The target is the small ubiquitin-like modifier from Monodopsidaceae.

Target sequence: MKKTNPLYHSSSSTLANQARTMATVKTDTTATEPKSESITLRVKDQTGEETMFKVKKTTKMEKVFASYAGRKGVNVDSLRFLLDGQRIEKHQTSAELELEDEDQIDVMLEQLGGC

Starting nanobody, numbered sequentially along the chain: QVQLQESGGGLVQAGGSLTLSCAVSGLISRILSMGWFRQAPGKEREFVAAISWRGGSTYYTDSVKGRFTISRDNAKNTVFLQMNSLKPEDTAVYYCAANTRIVISDYGSEEYFDYWGQGTQVTVSS

The two are predicted to dock like this:
Amino acid sequence: MKKTNPLYHSSSSTLANQARTMATVKTDTTATEPKSESITLRVKDQTGEETMFKVKKTTKMEKVFASYAGRKGVNVDSLRFLLDGQRIEKHQTSAELELEDEDQIDVMLEQLGGC
Amino acid sequence: QVQLQESGGGLVQAGGSLTLSCAVSGLISRILSMGWFRQAPGKEREFVAAISWRGGSTYYTDSVKGRFTISRDNAKNTVFLQMNSLKPEDTAVYYCAANTRIVISDYGSEEYFDYWGQGTQVTVSS
């Protein structure tokens, strides 16, 4: 069973929102979900090769990291992921990192051994 | 960035065969998978078949298993849909689609594909 990331709604009780709701009752034929907050992330390795991901802003980076490592056939623990030179922690989300559409994440090998 | 052009549609008698082709150009190296979808009059577009670019794994909707085959010509950047034992219910516009992104969330199959062809009509007479 695949997990899904439900869209968060924000509810608003401002007078403008209430007036819009009443007008919608008269002519509402399209009760659509809010536009998905999905973005495309570009994961670029040390050779310059890019792998593109479509994620929701609430997606934890752990899922991106695991998927990337699986596609490359490596252990995710052998990799580190950077945003503007800063390590991304697996529990962080795109929203928490303030990522926007087409933003770049760098991926590098973790250093092993005492050299 | 990826361009798709379908061909091979037409009119065919029930029980007959057709081969659809999809010519792929542009940034082909970014393609992760290709697929075929179809839309019958008055219905939503539905998944038919897909092929992964790596490994060549194939997937089919139940109603076409055993009758349709998706394949790829590695040398010509072309994806094919061989349709055998055609039935009137296979009548639809068939679309080629390409996916260039790894999708992390559970989306509908159509939303996985980011590039689409213009469609080619297949009509199966009884």

All structures and binding outcomes here are computed, not measured, and each verdict rests on how favorable the modelled interface looks.

## Trial 1: Ile104 and Asp106

For Ile104→Tyr with Asp106→Tyr, both in the nanobody's CDR3, the model expects binding to fall sharply. In the starting design, our first template, Ile104 nestles among the target's Phe53, Val55, Thr59, Lys63 and Val64, while its backbone hydrogen-bonds to Lys54. Asp106 has no lasting partner. The variant cannot be placed reliably on the target. Tyrosine may be too large and polar for the mostly hydrophobic site around Ile104, although the paired changes cannot be separated.

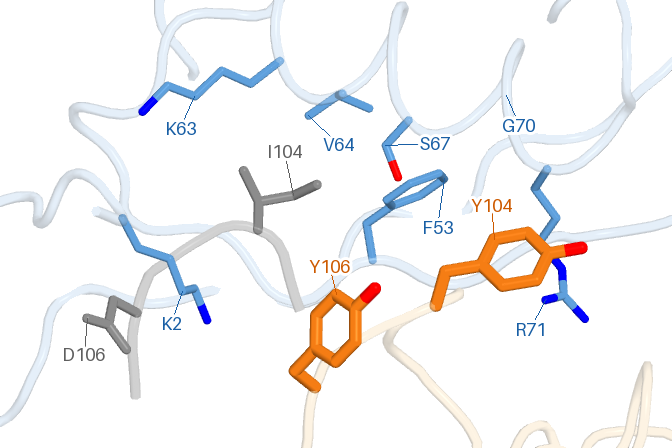
Ile104→Tyr and Asp106→Tyr laid onto the template's pose near target Phe53, Lys63 and Val64, with old side chains gray, new ones orange and target residues blue. These views use one predicted model apiece and draw its polar contacts as dashes; the text follows the consensus of the predictions, so the two can differ.

## Trial 2: Ser105

Ser105→Asp is likely a large improvement. Serine at this CDR3 position only rests against the target's Lys56. In a shifted pose, aspartate keeps that contact, hydrogen-bonds to the Lys56 backbone, and both touches and hydrogen-bonds to Thr59. A short carboxylate is a good hydrogen-bond acceptor, and it probably anchors the binder where the target's strand turns into a loop. This variant becomes the template.

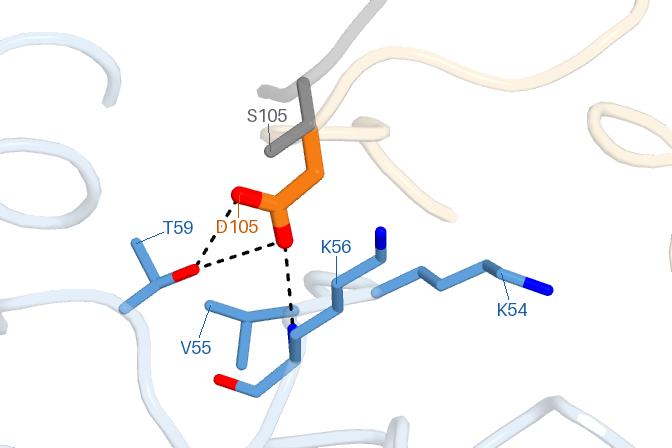
Ser105→Asp beside target Lys54, Val55, Lys56 and Thr59, with the old binder laid onto the new pose.

## Trial 3: Arg101 and Asp105

With Arg101→Tyr and Asp105→Glu, affinity is estimated to be far lower than the template's. The binder's Arg101 hydrogen-bonds to target Thr40 and lies across Met52, Phe53 and Lys54. No dependable pose emerges for the variant. A rigid ring may be a poor substitute for the flexible arginine, and glutamate's extra carbon may carry its charge past the Lys56 backbone and Thr59. Either could account for the loss.

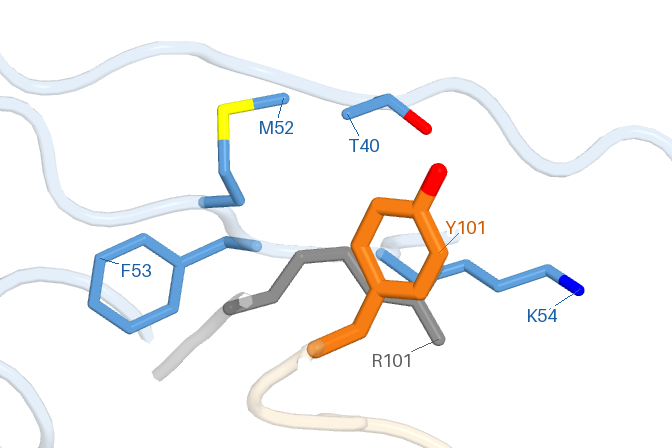
Arg101→Tyr with target Thr40, Met52, Phe53 and Lys54.

## Trial 4: Tyr59 and Ile102

In silico, Tyr59→Trp with Ile102→Ser lowers affinity greatly, leaving the binder without a settled position. In the template, Tyr59 of CDR2 makes no consistent contact. Ile102 of CDR3, by contrast, presses against target Thr51, Phe53 and Arg71, and its backbone pairs with Met52 and Lys54 like an added β-strand. Serine would give up both the hydrophobic bulk and the branched shape that favors a strand, making it the likelier cause, though it is not tested alone.

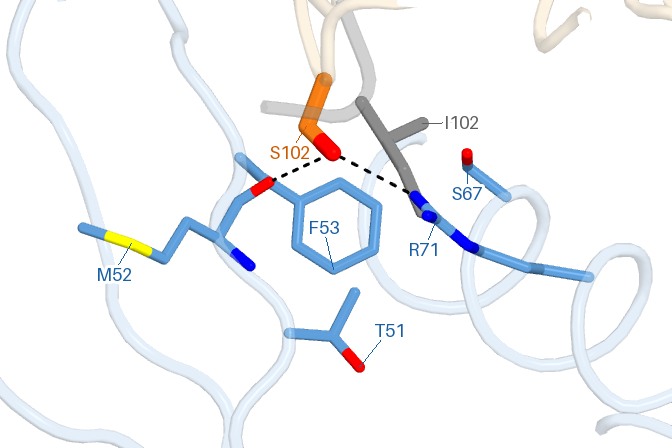
Ile102→Ser with target Thr51, Met52, Phe53 and Arg71.

## Trial 5: Arg30 and Leu32

The prediction for Arg30→Tyr with Leu32→Glu, both in CDR1, is that binding is far down. Arg30 forms a salt bridge with target Glu50, despite the nearby positive charge of Arg42, and Leu32 just grazes Arg71. Tyrosine cannot make that bridge. Glutamate might seem a natural partner for Arg71, but the model finds no convincing arrangement in which to judge it.

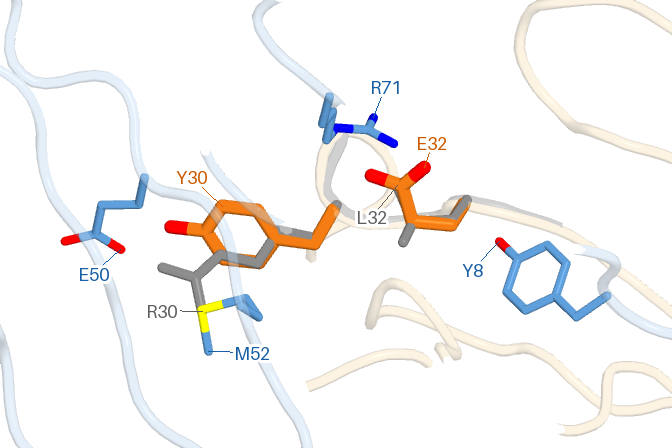
Arg30→Tyr and Leu32→Glu laid onto the template's pose near target Glu50, Met52 and Arg71.

## Trial 6: Thr100 and Phe113

For Thr100→Asp with Phe113→Tyr, the model expects a steep drop in binding and offers no reliable pose. The binder's Thr100 only brushes target Met52, and Phe113 has no regular partner, so the contacts do not explain the result. These residues lie near the two ends of CDR3 and may help hold the loop in shape.

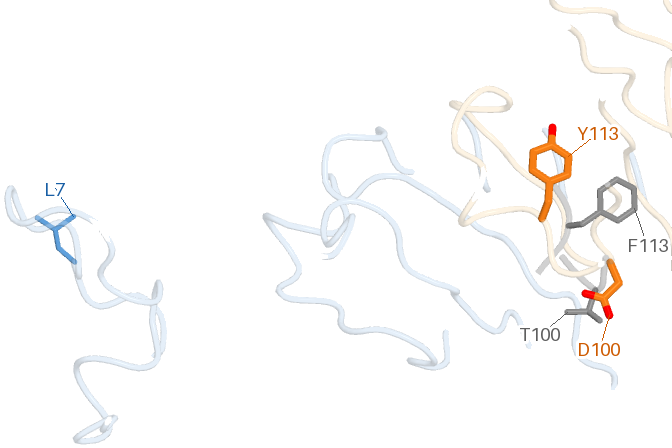
Thr100→Asp and Phe113→Tyr with target Leu7.

## Trial 7: Gly108 and Glu111

Gly108→Ser with Glu111→Met is likely a setback. Position 108 of CDR3 stays clear of the target either way. Glu111 lightly touches target Lys54, whereas methionine settles against Met22. As the pose moves, the binder's Arg30 meets Met52 and Phe37 meets Val25, but Arg101 leaves Phe53 and Ile102 leaves Thr51. The new peripheral contacts apparently fail to repay the loosening along the target's strand.

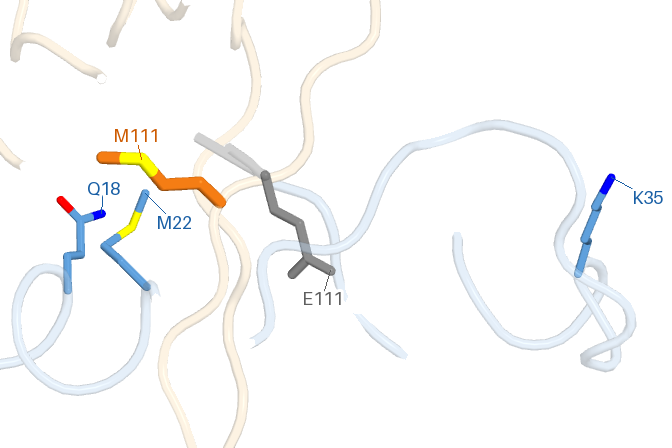
Glu111→Met with target Gln18, Met22 and Lys35.

## Trial 8: Arg101

The Arg101→Ala variant's affinity is estimated to be lower than the template's. Alanine still touches target Met52 and Phe53 but reaches neither Thr40 nor Lys54. The binder shifts, separating Ile102 from Thr51, while Tyr107 and Glu111 gain backbone-mediated hydrogen bonds to target Val55 and Lys54, respectively. Removing a positive charge beside Lys54 might be expected to help, but arginine's reach and its bond to Thr40 seem to be worth more.

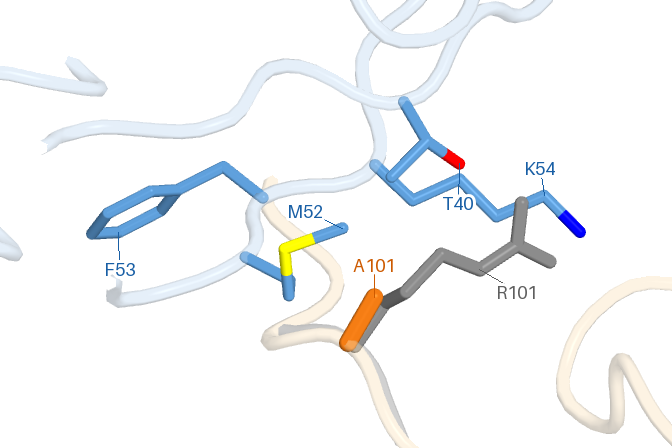
Arg101→Ala with target Thr40, Met52, Phe53 and Lys54, the old binder laid onto the new pose.

## Trial 9: Glu111

In silico, Glu111→Lys causes a large decline in affinity. Both side chains merely skim target Lys54, but the charges now match. In the altered pose, the binder's Asp105 gains a salt bridge to Lys63 and loses its bond to the Lys56 backbone, while Ile102 withdraws from Thr51 and Arg71. Repulsion from this lysine-rich surface plausibly unsettles the central contacts, and a new salt bridge does not compensate.

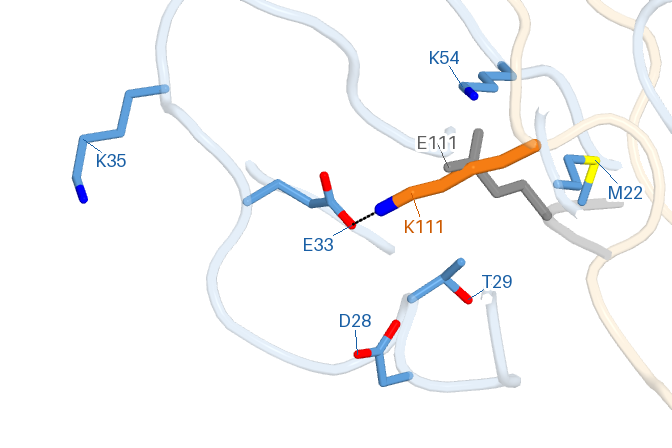
Glu111→Lys with target Glu33, Lys35 and Lys54.

## Trial 10: Asp105 and Tyr112

For Asp105→Tyr with Tyr112→Leu, the forecast is much weaker binding, with no trustworthy pose. The binder's Asp105 supplies hydrogen bonds to target Lys56 and Thr59 that a bulky ring is unlikely to reproduce. Tyr112 lies against target Leu7, and shrinking it may add to the damage.

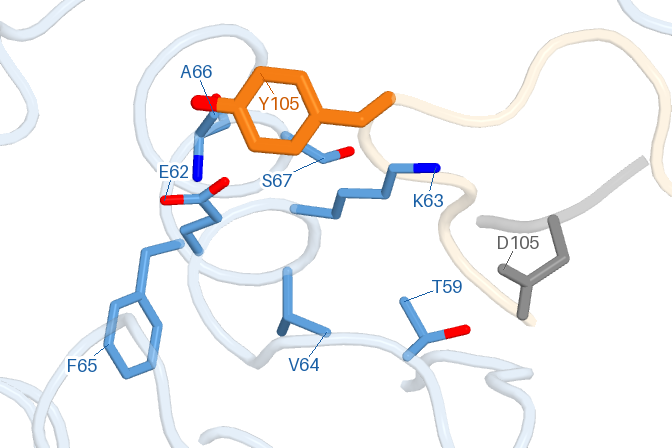
Asp105→Tyr laid onto the template's pose near target Thr59, Glu62, Lys63 and Val64.

## Trial 11: Ser33 and Tyr59

For Ser33→Asp with Tyr59→Trp, the model expects binding to rise. Position 33 in CDR1 has no stable contact before or after. Trp59, unlike the tyrosine, packs against Met22 and Ala23 in a helical stretch of the target's N-terminal region, and the adjusted pose lets the binder's Asp106 form a salt bridge with Arg20. A broad indole ring suits such a hydrophobic patch, but Asp33 may contribute indirectly, so the credit belongs to the pair. Tolerance of Trp59 here also points toward Ser102 as the problem in trial 4. Both changes enter the template, joining Asp105.

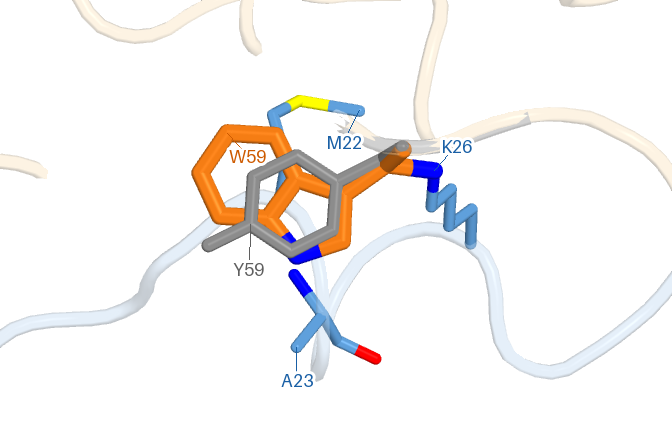
Tyr59→Trp with target Met22, Ala23 and Lys26, the old binder laid onto the new pose.

## Trial 12: Glu111 revisited

On the new template, Glu111→Lys is likely a major setback. Glutamate now rests against target Pro34, and lysine trades this for a backbone hydrogen bond with Lys54. The binder moves, breaking the bridge from Asp106 to Arg20 and pulling Tyr107 off Ser38 and Lys54. Together with the earlier lysine and methionine variants, this suggests that a negative charge at 111 helps position CDR3.

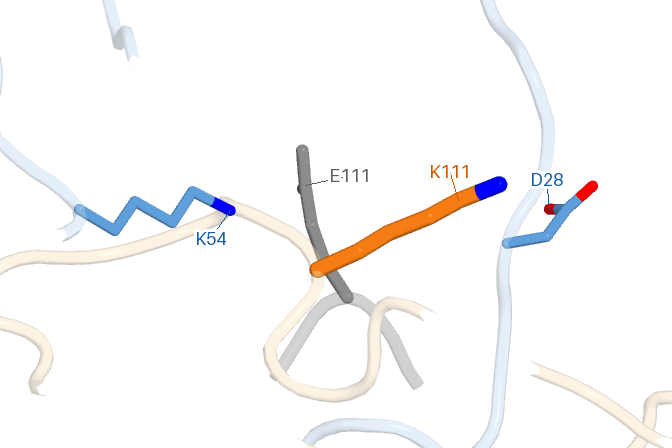
Glu111→Lys with target Asp28 and Lys54, the old binder laid onto the new pose.

## Trial 13: Arg101 revisited

With Arg101→Ala, affinity is estimated to fall far below that of the new template. Alanine again keeps target Met52 and Phe53 but forfeits Thr40 and Lys54, and the binder's Ile102 again slips off Thr51. The same pattern in two backgrounds suggests that arginine also steadies its neighbor on the target's strand.

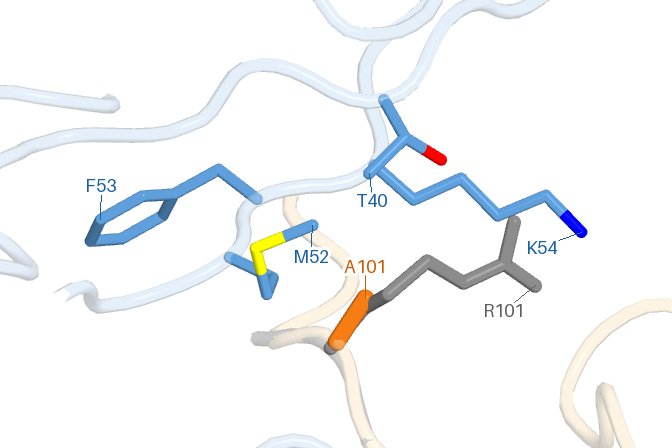
Arg101→Ala beside target Thr40, Met52, Phe53 and Lys54.

## Trial 14: Thr100 and Tyr112

In silico, Thr100→Leu with Tyr112→Met reduces affinity markedly. Leucine, like threonine, hardly touches target Met52. The binder's Tyr112 now lies on Met22 and Val25, and methionine holds neither. The pose shifts, and Asp106 loses Arg20 as Asp105 pairs with Lys63. A flat aromatic ring probably supports the N-terminal helix better than a flexible chain, though Leu100 may share the blame.

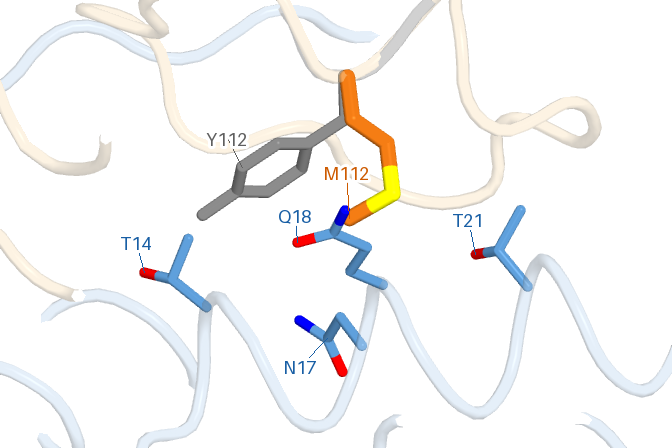
Tyr112→Met with target Thr14, Asn17, Gln18 and Thr21.

## Trial 15: Ile31

The prediction for Ile31→Val is that binding stays about level. Neither side chain at this CDR1 position engages the target. A shift in pose moves the binder's Arg54 away from target Arg71 but brings Arg30 near Arg42, exchanging one like-charge encounter for another. The template keeps Ile31.

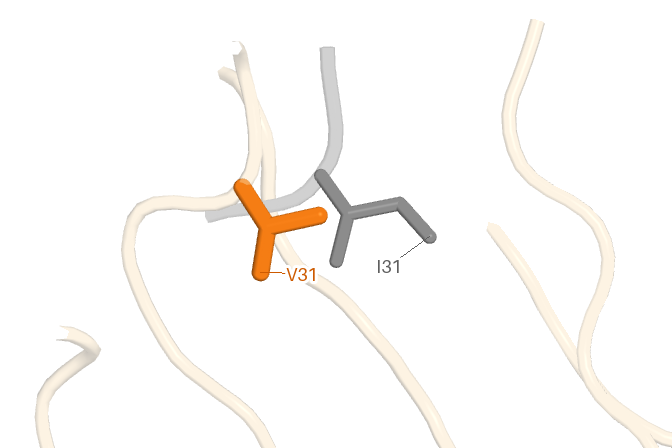
Ile31→Val, with no target residue close enough to be drawn.

## What the predictions favor

The best design is that of trial 11, carrying Ser33→Asp, Tyr59→Trp and Ser105→Asp. It is predicted to bind far better than the starting nanobody, although its modelled interface is only moderately certain.

Final sequence: QVQLQESGGGLVQAGGSLTLSCAVSGLISRILDMGWFRQAPGKEREFVAAISWRGGSTWYTDSVKGRFTISRDNAKNTVFLQMNSLKPEDTAVYYCAANTRIVIDDYGSEEYFDYWGQGTQVTVSS

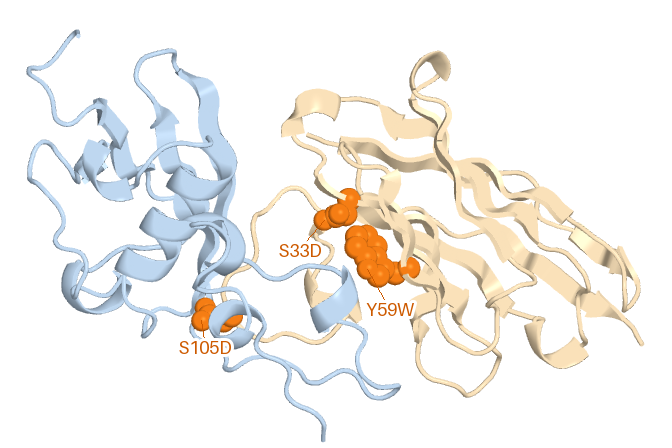
The final complex, with the target pale blue, the binder pale orange and side chains that differ from the start as orange spheres.

The predictions favor a CDR3 that pairs its backbone with the target's strand at Met52 and Lys54, with branched hydrophobic side chains at binder positions 102 and 104 flanking Phe53. Single changes give the firmest guidance: a long arginine at 101 to reach Thr40, a short aspartate at 105 for Lys56 and Thr59, and glutamate rather than lysine at 111. Paired changes suggest, less securely, keeping the binder's Arg30 opposite Glu50, aromatic rings at 59 and 112 against the Met22 helix, and Asp106 opposite Arg20.

The changes to avoid are shortening Arg101, putting a positive charge at 111 and, more tentatively, placing bulky rings at 104 or 105 or a small polar residue at 102. In these models, a new contact elsewhere does not pay for loosening the grip on the target's strand.